The target is a bacteriophage protein from Hyphomicrobiales.

Target sequence: MTIKITKDRVPDILRAIKDLTSKEVLVGIPDTDAGRDEGAISNAEIGYLMETGSPAQNIPERPHLVPGVESAREKIEKRLKAGAQAALSGKASDVDATLTAVGITAENAVKAKITDGPFTPLSPKTLAKRRARGRTGEKPLIDTGQYRRAITHVVRKKGD

Starting binder sequence: QKRRPQYQAPNVPGLWMPIVFDFQLPVFKEGRELVAELLKKNPDQADQLEEIIKGLDEIIAKLEREV

Predicted structure:
């Protein structure tokens, strides 16, 4: 992209640069995800337990959010660089599109990590519980797919 | 560079991974280099371009402290 800065565009460029830094992208799981069984832990609580584990509950860590996002580092950096070049042209609408594309890229990478792993395998006890419920899948983070489907992104102003 | 999932206050409940801190610094350093090249080529715009560079340098310094 060829960029030409004129005197008239300097204030717009400063505003676009500030807009690009005033917003953030979050990838994760909202706690208000509807459709959970009464009394069950939320998808966000499940995600925290899987990411960090729980020695008291005999749950090993199965990190997927952090390493999923990291696996998309080069794609995310490329999109942000393209967005910075667009911001130098004073186009604030390109900032929102850039951050949304980053969010989708990161969201997809986390979902791919959930599917592909590798993760510490499920215990035989847990596999037996799945089979008793009629499910034969052995992927640690995928039983019904509900957790993976809950992964989303948010673009917002920092501090909101 | 540190990135951690976070559980935020009730207005944004959930488990979230912020992305922007991990990837912004190279982007703003590249932008600063572009403006510095424009300054060299456009001395009649030096006041405005130096203002942009100063703003970028402040943002870069803030981001480096957060990493």

All structures and binding outcomes here were computed from models of the complex, and none was measured.

## Trial 1: F23Y+Q48N

In the starting binder, F23 in helix 1 lay against target R73, I76, E77 and L80, while Q48 in helix 2 touched target K7 and V10. In the modeled complex, F23Y+Q48N bound about as favorably as the start, which remained the parent sequence, the best design so far. The tyrosine traded E77 and L80 for target V69 and a hydrogen bond to E70, and the shorter asparagine reached only V10. Gains and losses may have canceled.

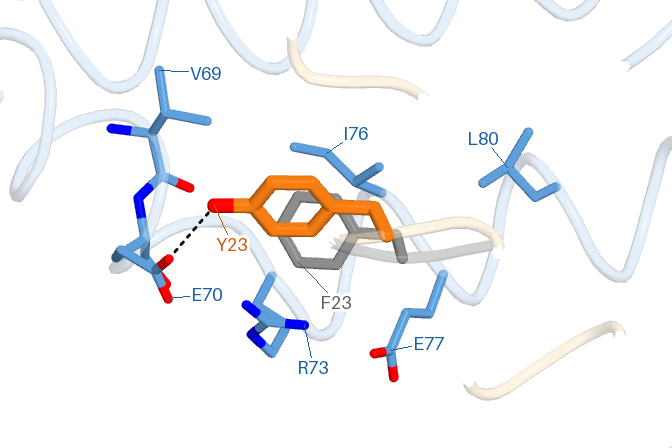
F23Y beside target V69, E70, R73, I76, E77 and L80, with the old side chain gray, the new one orange and target residues blue. Each close-up shows one of several predicted models, with close polar atoms joined by dashes; only those that persist from model to model count as bonds in the text.

## Trial 2: F23Y

F23Y alone added a hydroxyl to the ring lying along the target helix from R73 to L80. The mutation was predicted to be neutral for binding and was not kept. Y23 retained target R73, I76 and E77 but not L80, suggesting that either aromatic ring could serve here.

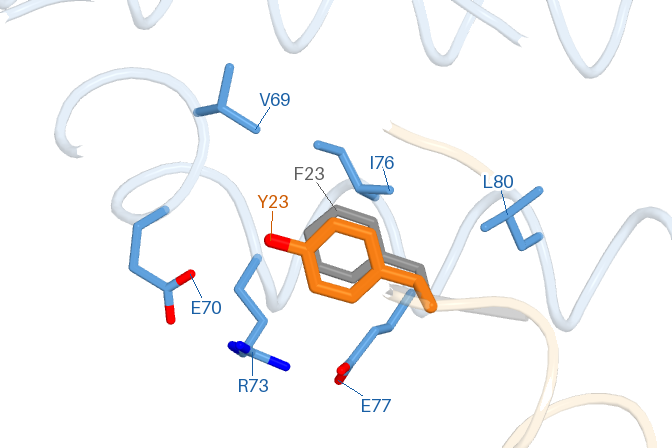
F23Y with target V69, E70, R73, I76, E77 and L80.

## Trial 3: D44E

D44E lengthened an acidic residue in the loop between the binder's helices, where it had no steady contact with the target. Predicted binding was on par with the parent sequence, which stayed in place. The glutamate found no partner either, as one might expect of a conservative exchange away from the contact surface.

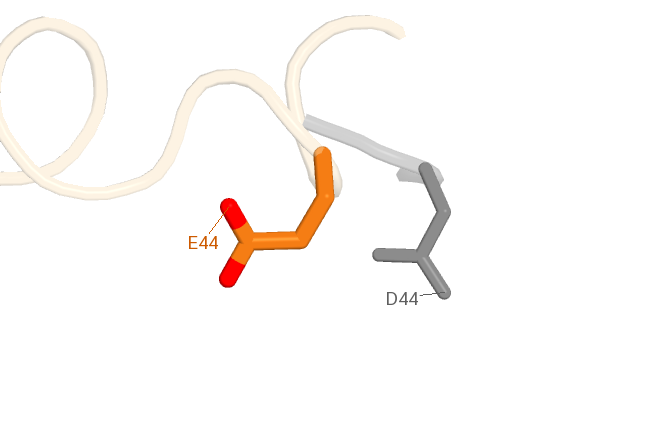
D44E, with no target residue near enough to be drawn.

## Trial 4: G31I

G31I put a branched hydrophobic side chain into helix 1, where glycine had made no lasting target contact. It helped predicted binding greatly, and this variant became the parent sequence. I31 settled against target A84, and farther off, binder Y7 picked up target E51 and V66. The isoleucine probably filled a space above the small alanine and buried nonpolar surface. Replacing a flexible glycine may also have steadied the helix.

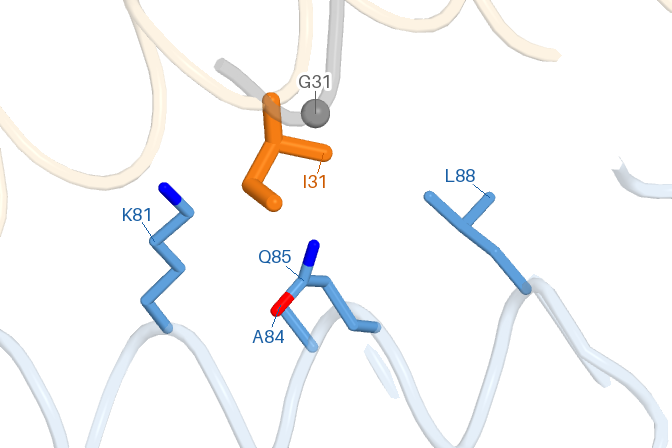
G31I with target K81, A84, Q85 and L88.

## Trial 5: W16F

W16F shrank the aromatic ring on the binder's strand, where tryptophan covered target L26 through P30, along with T152 and V154. The variant's computed binding was weaker than that of the parent sequence, so W16 stayed. Phenylalanine touched the same residues, leaving no clear local explanation. It may have covered them less fully, and elsewhere the salt bridge from binder D22 to target R73 disappeared.

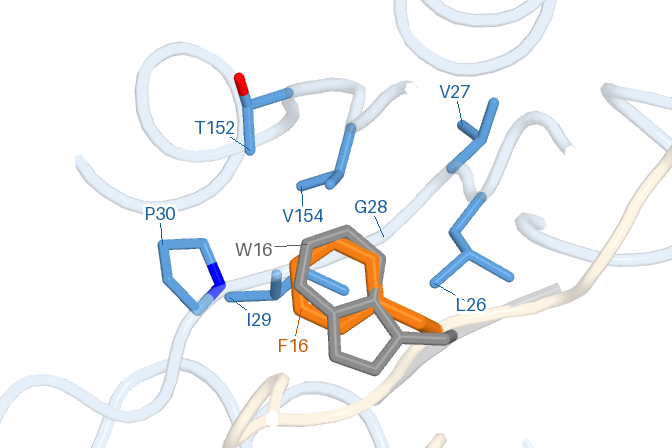
W16F with target L26 through P30, T152 and V154.

## Trial 6: L15V

L15V shortened a loop residue that nestled among target I29, A44, G47, Y48 and L65 and shared a backbone hydrogen bond with I29. It was predicted to preserve affinity and was not carried forward. Valine kept the backbone bond, but its side chain reached only A44. Much of the leucine's packing therefore seemed dispensable while the main chain stayed paired.

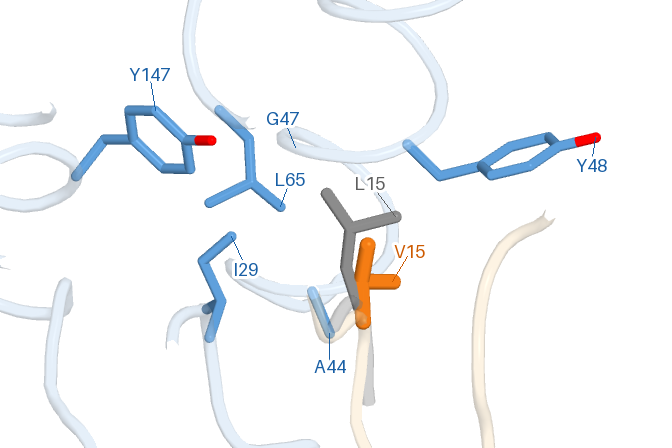
L15V with target I29, A44, G47, Y48, L65 and Y147.

## Trial 7: F28R

F28R placed a charge in helix 1, where phenylalanine rested on target I17, L20 and T21. In the model, the variant bound far less favorably than the parent sequence and was dropped. Of those partners, arginine kept only T21. The likely cost was giving up hydrophobic packing against I17 and L20, whose side chains offer nothing to compensate a charged group.

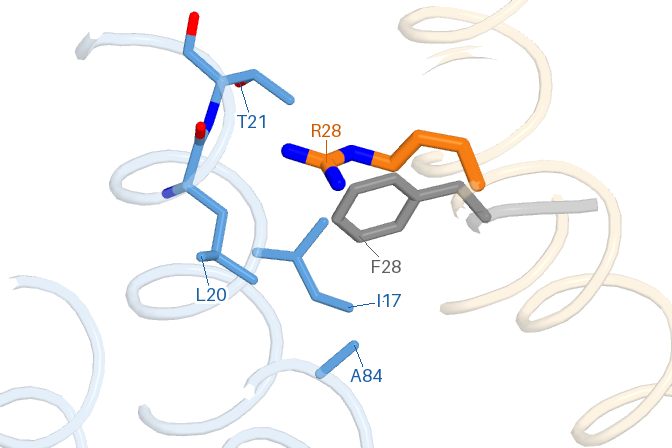
F28R with target I17, L20, T21 and A84.

## Trial 8: Y7N

Y7N replaced a ring in the binder's N-terminal loop that leaned on target E51 and V66. It was predicted to be detrimental to binding, and Y7 was retained. The asparagine made no steady target contact. It was probably too short and polar to tether this loop as the broad face of the tyrosine had.

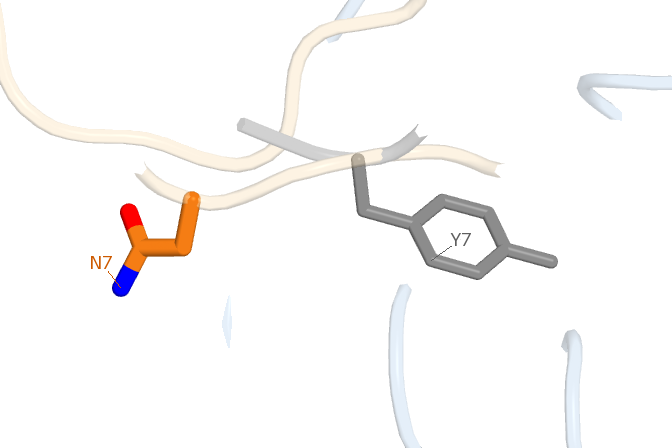
Y7N, with the old binder laid onto the new pose and no target residue near enough to be drawn.

## Trial 9: P10Y+L15K

P10Y+L15K altered the loop leading into the binder's strand. The P10 backbone had hydrogen-bonded to target R156, while L15 paired with target I29 and filled the site around A44, Y48 and L65. Predicted binding was far looser than for the parent sequence, and neither mutation was kept. Y10 had no regular partner, and K15 only grazed I29, without the backbone bond. Since valine had kept that bond and been tolerated, a charge in this largely nonpolar site was a plausible cause, but neither mutation was tested alone.

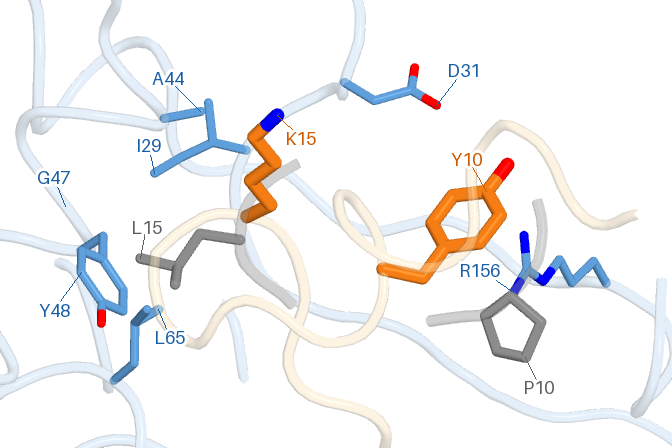
P10Y+L15K with target I29, D31, A44, G47, Y48, L65 and R156.

## Trial 10: P13V+W16M

P13V+W16M changed a loop proline that shared a backbone hydrogen bond with target D31, together with the tryptophan spanning target L26 through P30, T152 and V154. The pair hurt computed binding and was set aside. V13 preserved the D31 bond, while M16 kept the tryptophan's partners except T152. Reduced coverage or a more flexible loop could each have contributed.

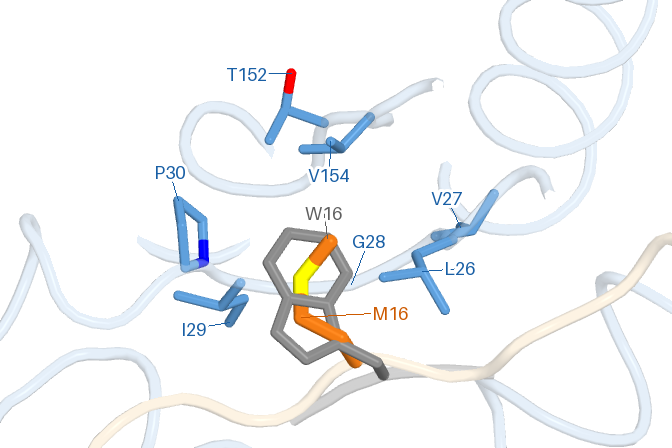
W16M with target L26 through P30, T152 and V154.

## Trial 11: N11E

N11E introduced an acid at a binder loop position that touched target D160. Modeled binding was weaker than that of the parent sequence, so N11 stayed. The glutamate held no steady contact, and neighboring binder P10 lost its hydrogen bond to target R156. Repulsion between the new carboxylate and D160 may have displaced the loop.

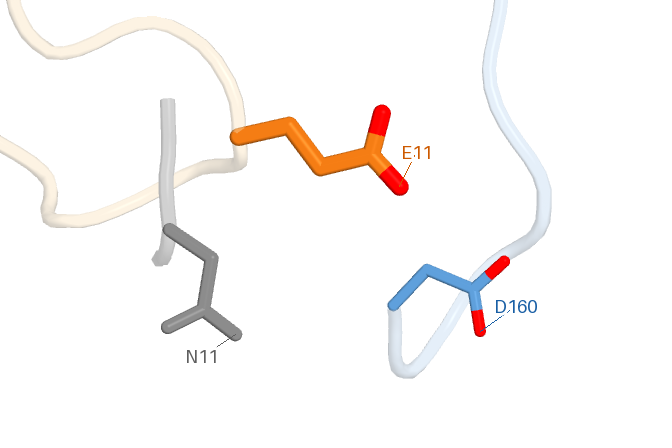
N11E and target D160, with the old binder laid onto the new pose.

## Trial 12: D22E

D22E extended a helix 1 residue that made a salt bridge and a backbone hydrogen bond with target R73, close to the like-charged target E70. It was predicted to leave affinity about unchanged and was not adopted. E22 lost the backbone bond but kept the salt bridge and remained near E70, so the electrostatic balance probably changed little.

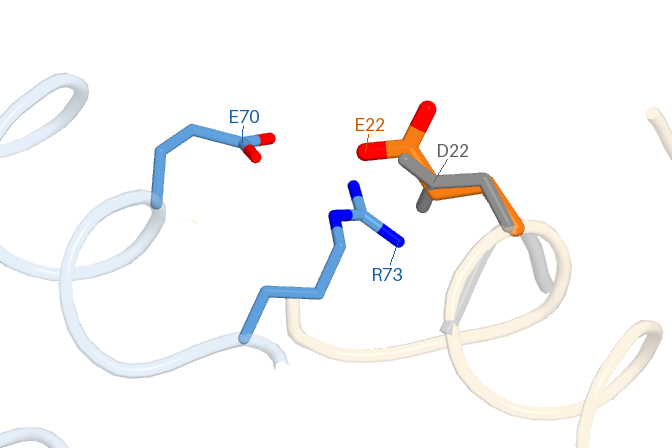
D22E with target E70 and R73.

## Trial 13: P13Y

P13Y put a bulky aromatic in place of the loop proline whose backbone paired with target D31. The modeled variant bound less favorably than the parent sequence and was discarded. Y13 lost the hydrogen bond and only skimmed target I29, P30 and D31. Valine had maintained that bond, so the tyrosine's bulk, more than the absence of proline, may have disturbed the pairing.

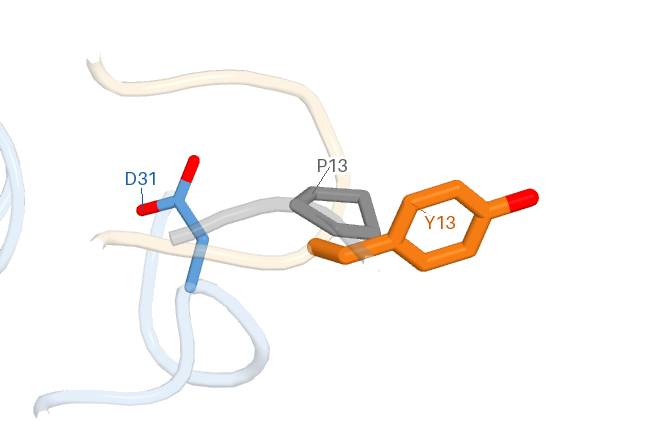
P13Y with target D31.

## Trial 14: G14K+E51R

G14K+E51R added positive charge at loop residue G14, which lightly brushed target I29, P30, D31 and A44, and at binder E51 in helix 2, which touched target V10. The combination was predicted to be detrimental and was not kept. R51 still met V10, K14 made only glancing contacts, and binder Y7 shifted from target E51 and V66 to Y48. The loop may have needed glycine's backbone freedom, although the effects of the mutations could not be separated.

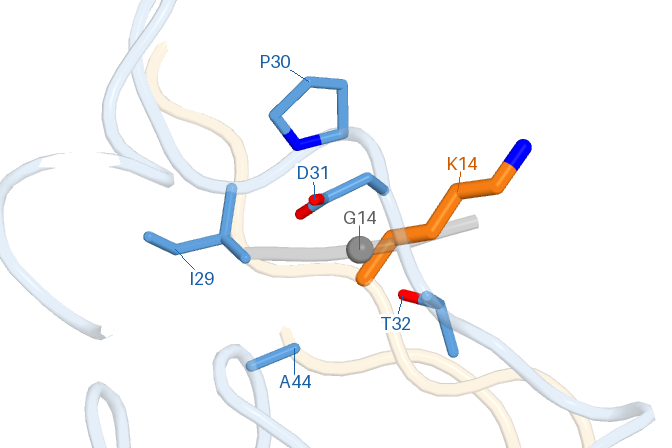
G14K with target I29, P30, D31, T32 and A44.

## Trial 15: W16K

W16K exchanged the strand tryptophan, lying over target L26 through P30, T152 and V154, for a flexible, charged residue. Predicted binding was on par with the parent sequence, which was retained. K16 sat in a different place, pairing its backbone with target I29 and touching D31 and A44, while binder K2 and R3 reached target R73. This rearrangement may have compensated for the missing ring, so the result did not show that lysine suited the tryptophan's site.

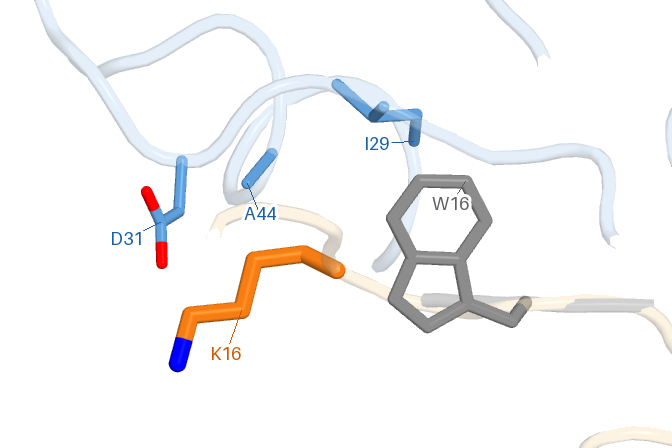
W16K and target I29, D31 and A44, with the old binder laid onto the new pose.

## Trial 16: F21A

F21A removed a ring at the start of helix 1 that had rested against target K158. It helped predicted binding and joined G31I in the parent sequence. Alanine scarcely reached K158, but binder Y7 gained contact with target Y48, and binder L63 with target T21. Removing bulk beside the lysine may have let the binder seat better elsewhere, though the local contacts did not explain the gain.

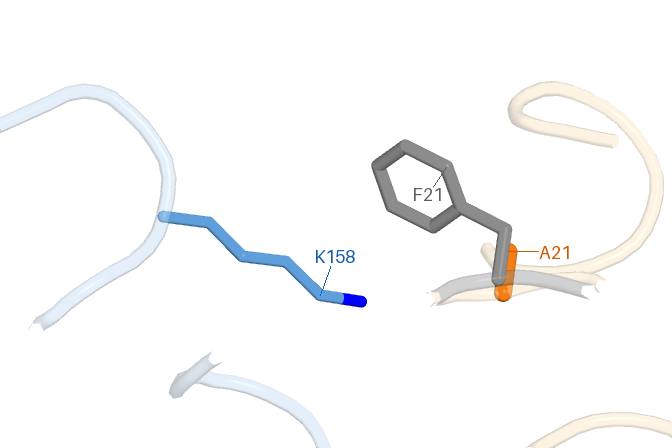
F21A with target K158.

## Trial 17: R3N

R3N removed a positive charge near the binder's N-terminus, where arginine had no persistent target contact. Computed binding was about equal to that of the parent sequence, which stayed as it was. Asparagine was likewise unengaged, suggesting that this position contributed little to the interface.

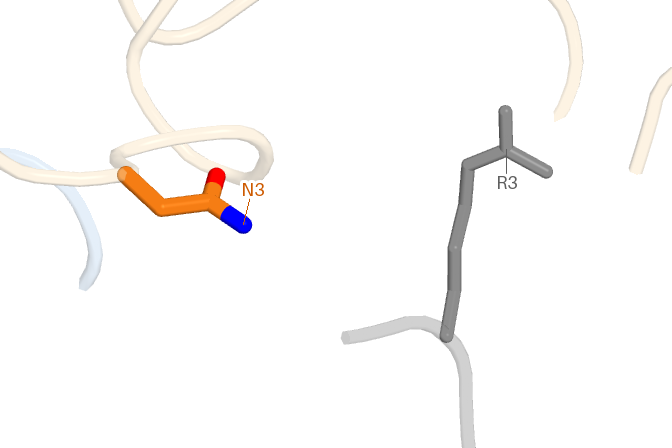
R3N, with the old binder laid onto the new pose and no target residue near enough to be drawn.

## Trial 18: R3N+V20G

R3N+V20G combined the same mutation of the unengaged R3 with removal of the valine between the binder's strand and helix 1, which touched target E24 and K158. The pair was predicted to enhance affinity over the parent sequence, and both mutations were kept. N3 still had no partner, and G20 made only faint contact with E24 and K158. Because R3N alone had been neutral, V20G was the likelier contributor. No new contact explained the gain, but glycine may have eased the turn from strand into helix.

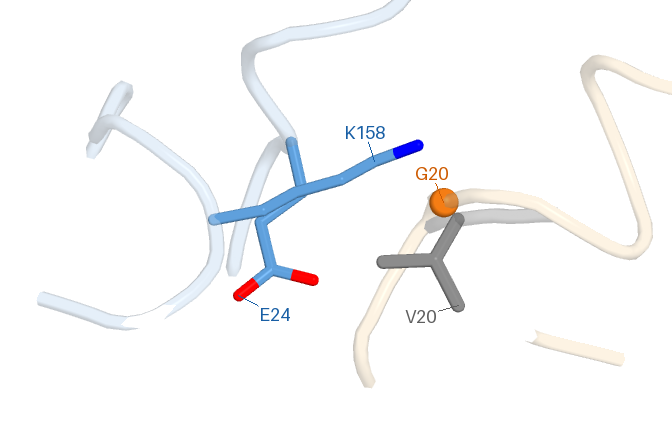
V20G with target E24 and K158.

## The final design and what the predictions favor

The best design carried R3N+V20G+F21A+G31I and was predicted to bind far better than the start, with a confidently modeled interface.

Final binder sequence: QKNRPQYQAPNVPGLWMPIGADFQLPVFKEIRELVAELLKKNPDQADQLEEIIKGLDEIIAKLEREV

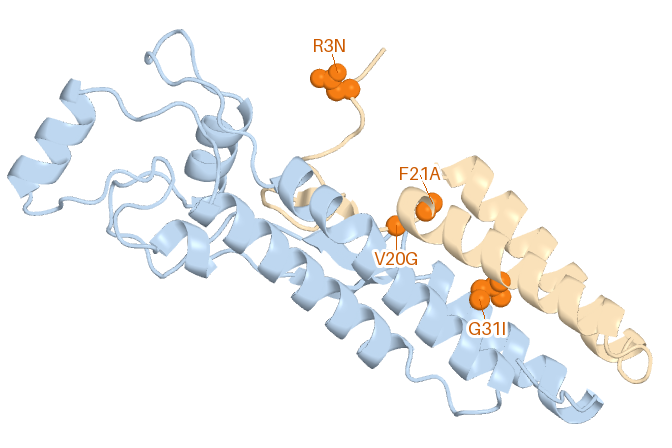
The final complex, with the target pale blue, the binder pale orange and side chains that differ from the start shown as orange spheres.

The predictions favor hydrophobic side chains where binder helix 1 meets the target helices: isoleucine at 31 over target A84, phenylalanine at 28 against target I17 and L20, and phenylalanine or tyrosine at 23 beside target R73 and I76. Either acidic residue at binder position 22 can pair with target R73. At binder positions 20 and 21, near target K158, small residues are favored even though they touch less.

The models also favor a loop and strand whose backbone, at binder positions 13, 15, 17 and 19, pairs with target D31, I29, V27 and V25. Along this part of the binder they favor tyrosine at 7, proline at 13, and leucine or valine at 15. Tryptophan is preferred to phenylalanine at 16, where lysine matched it only in a rearranged pose.

The changes to avoid are arginine at binder position 28, a short polar residue at 7, an acid at 11 beside target D160, and a bulky ring at 13. Lysine at 14 or 15 is also suspect, though each was tried only alongside another mutation.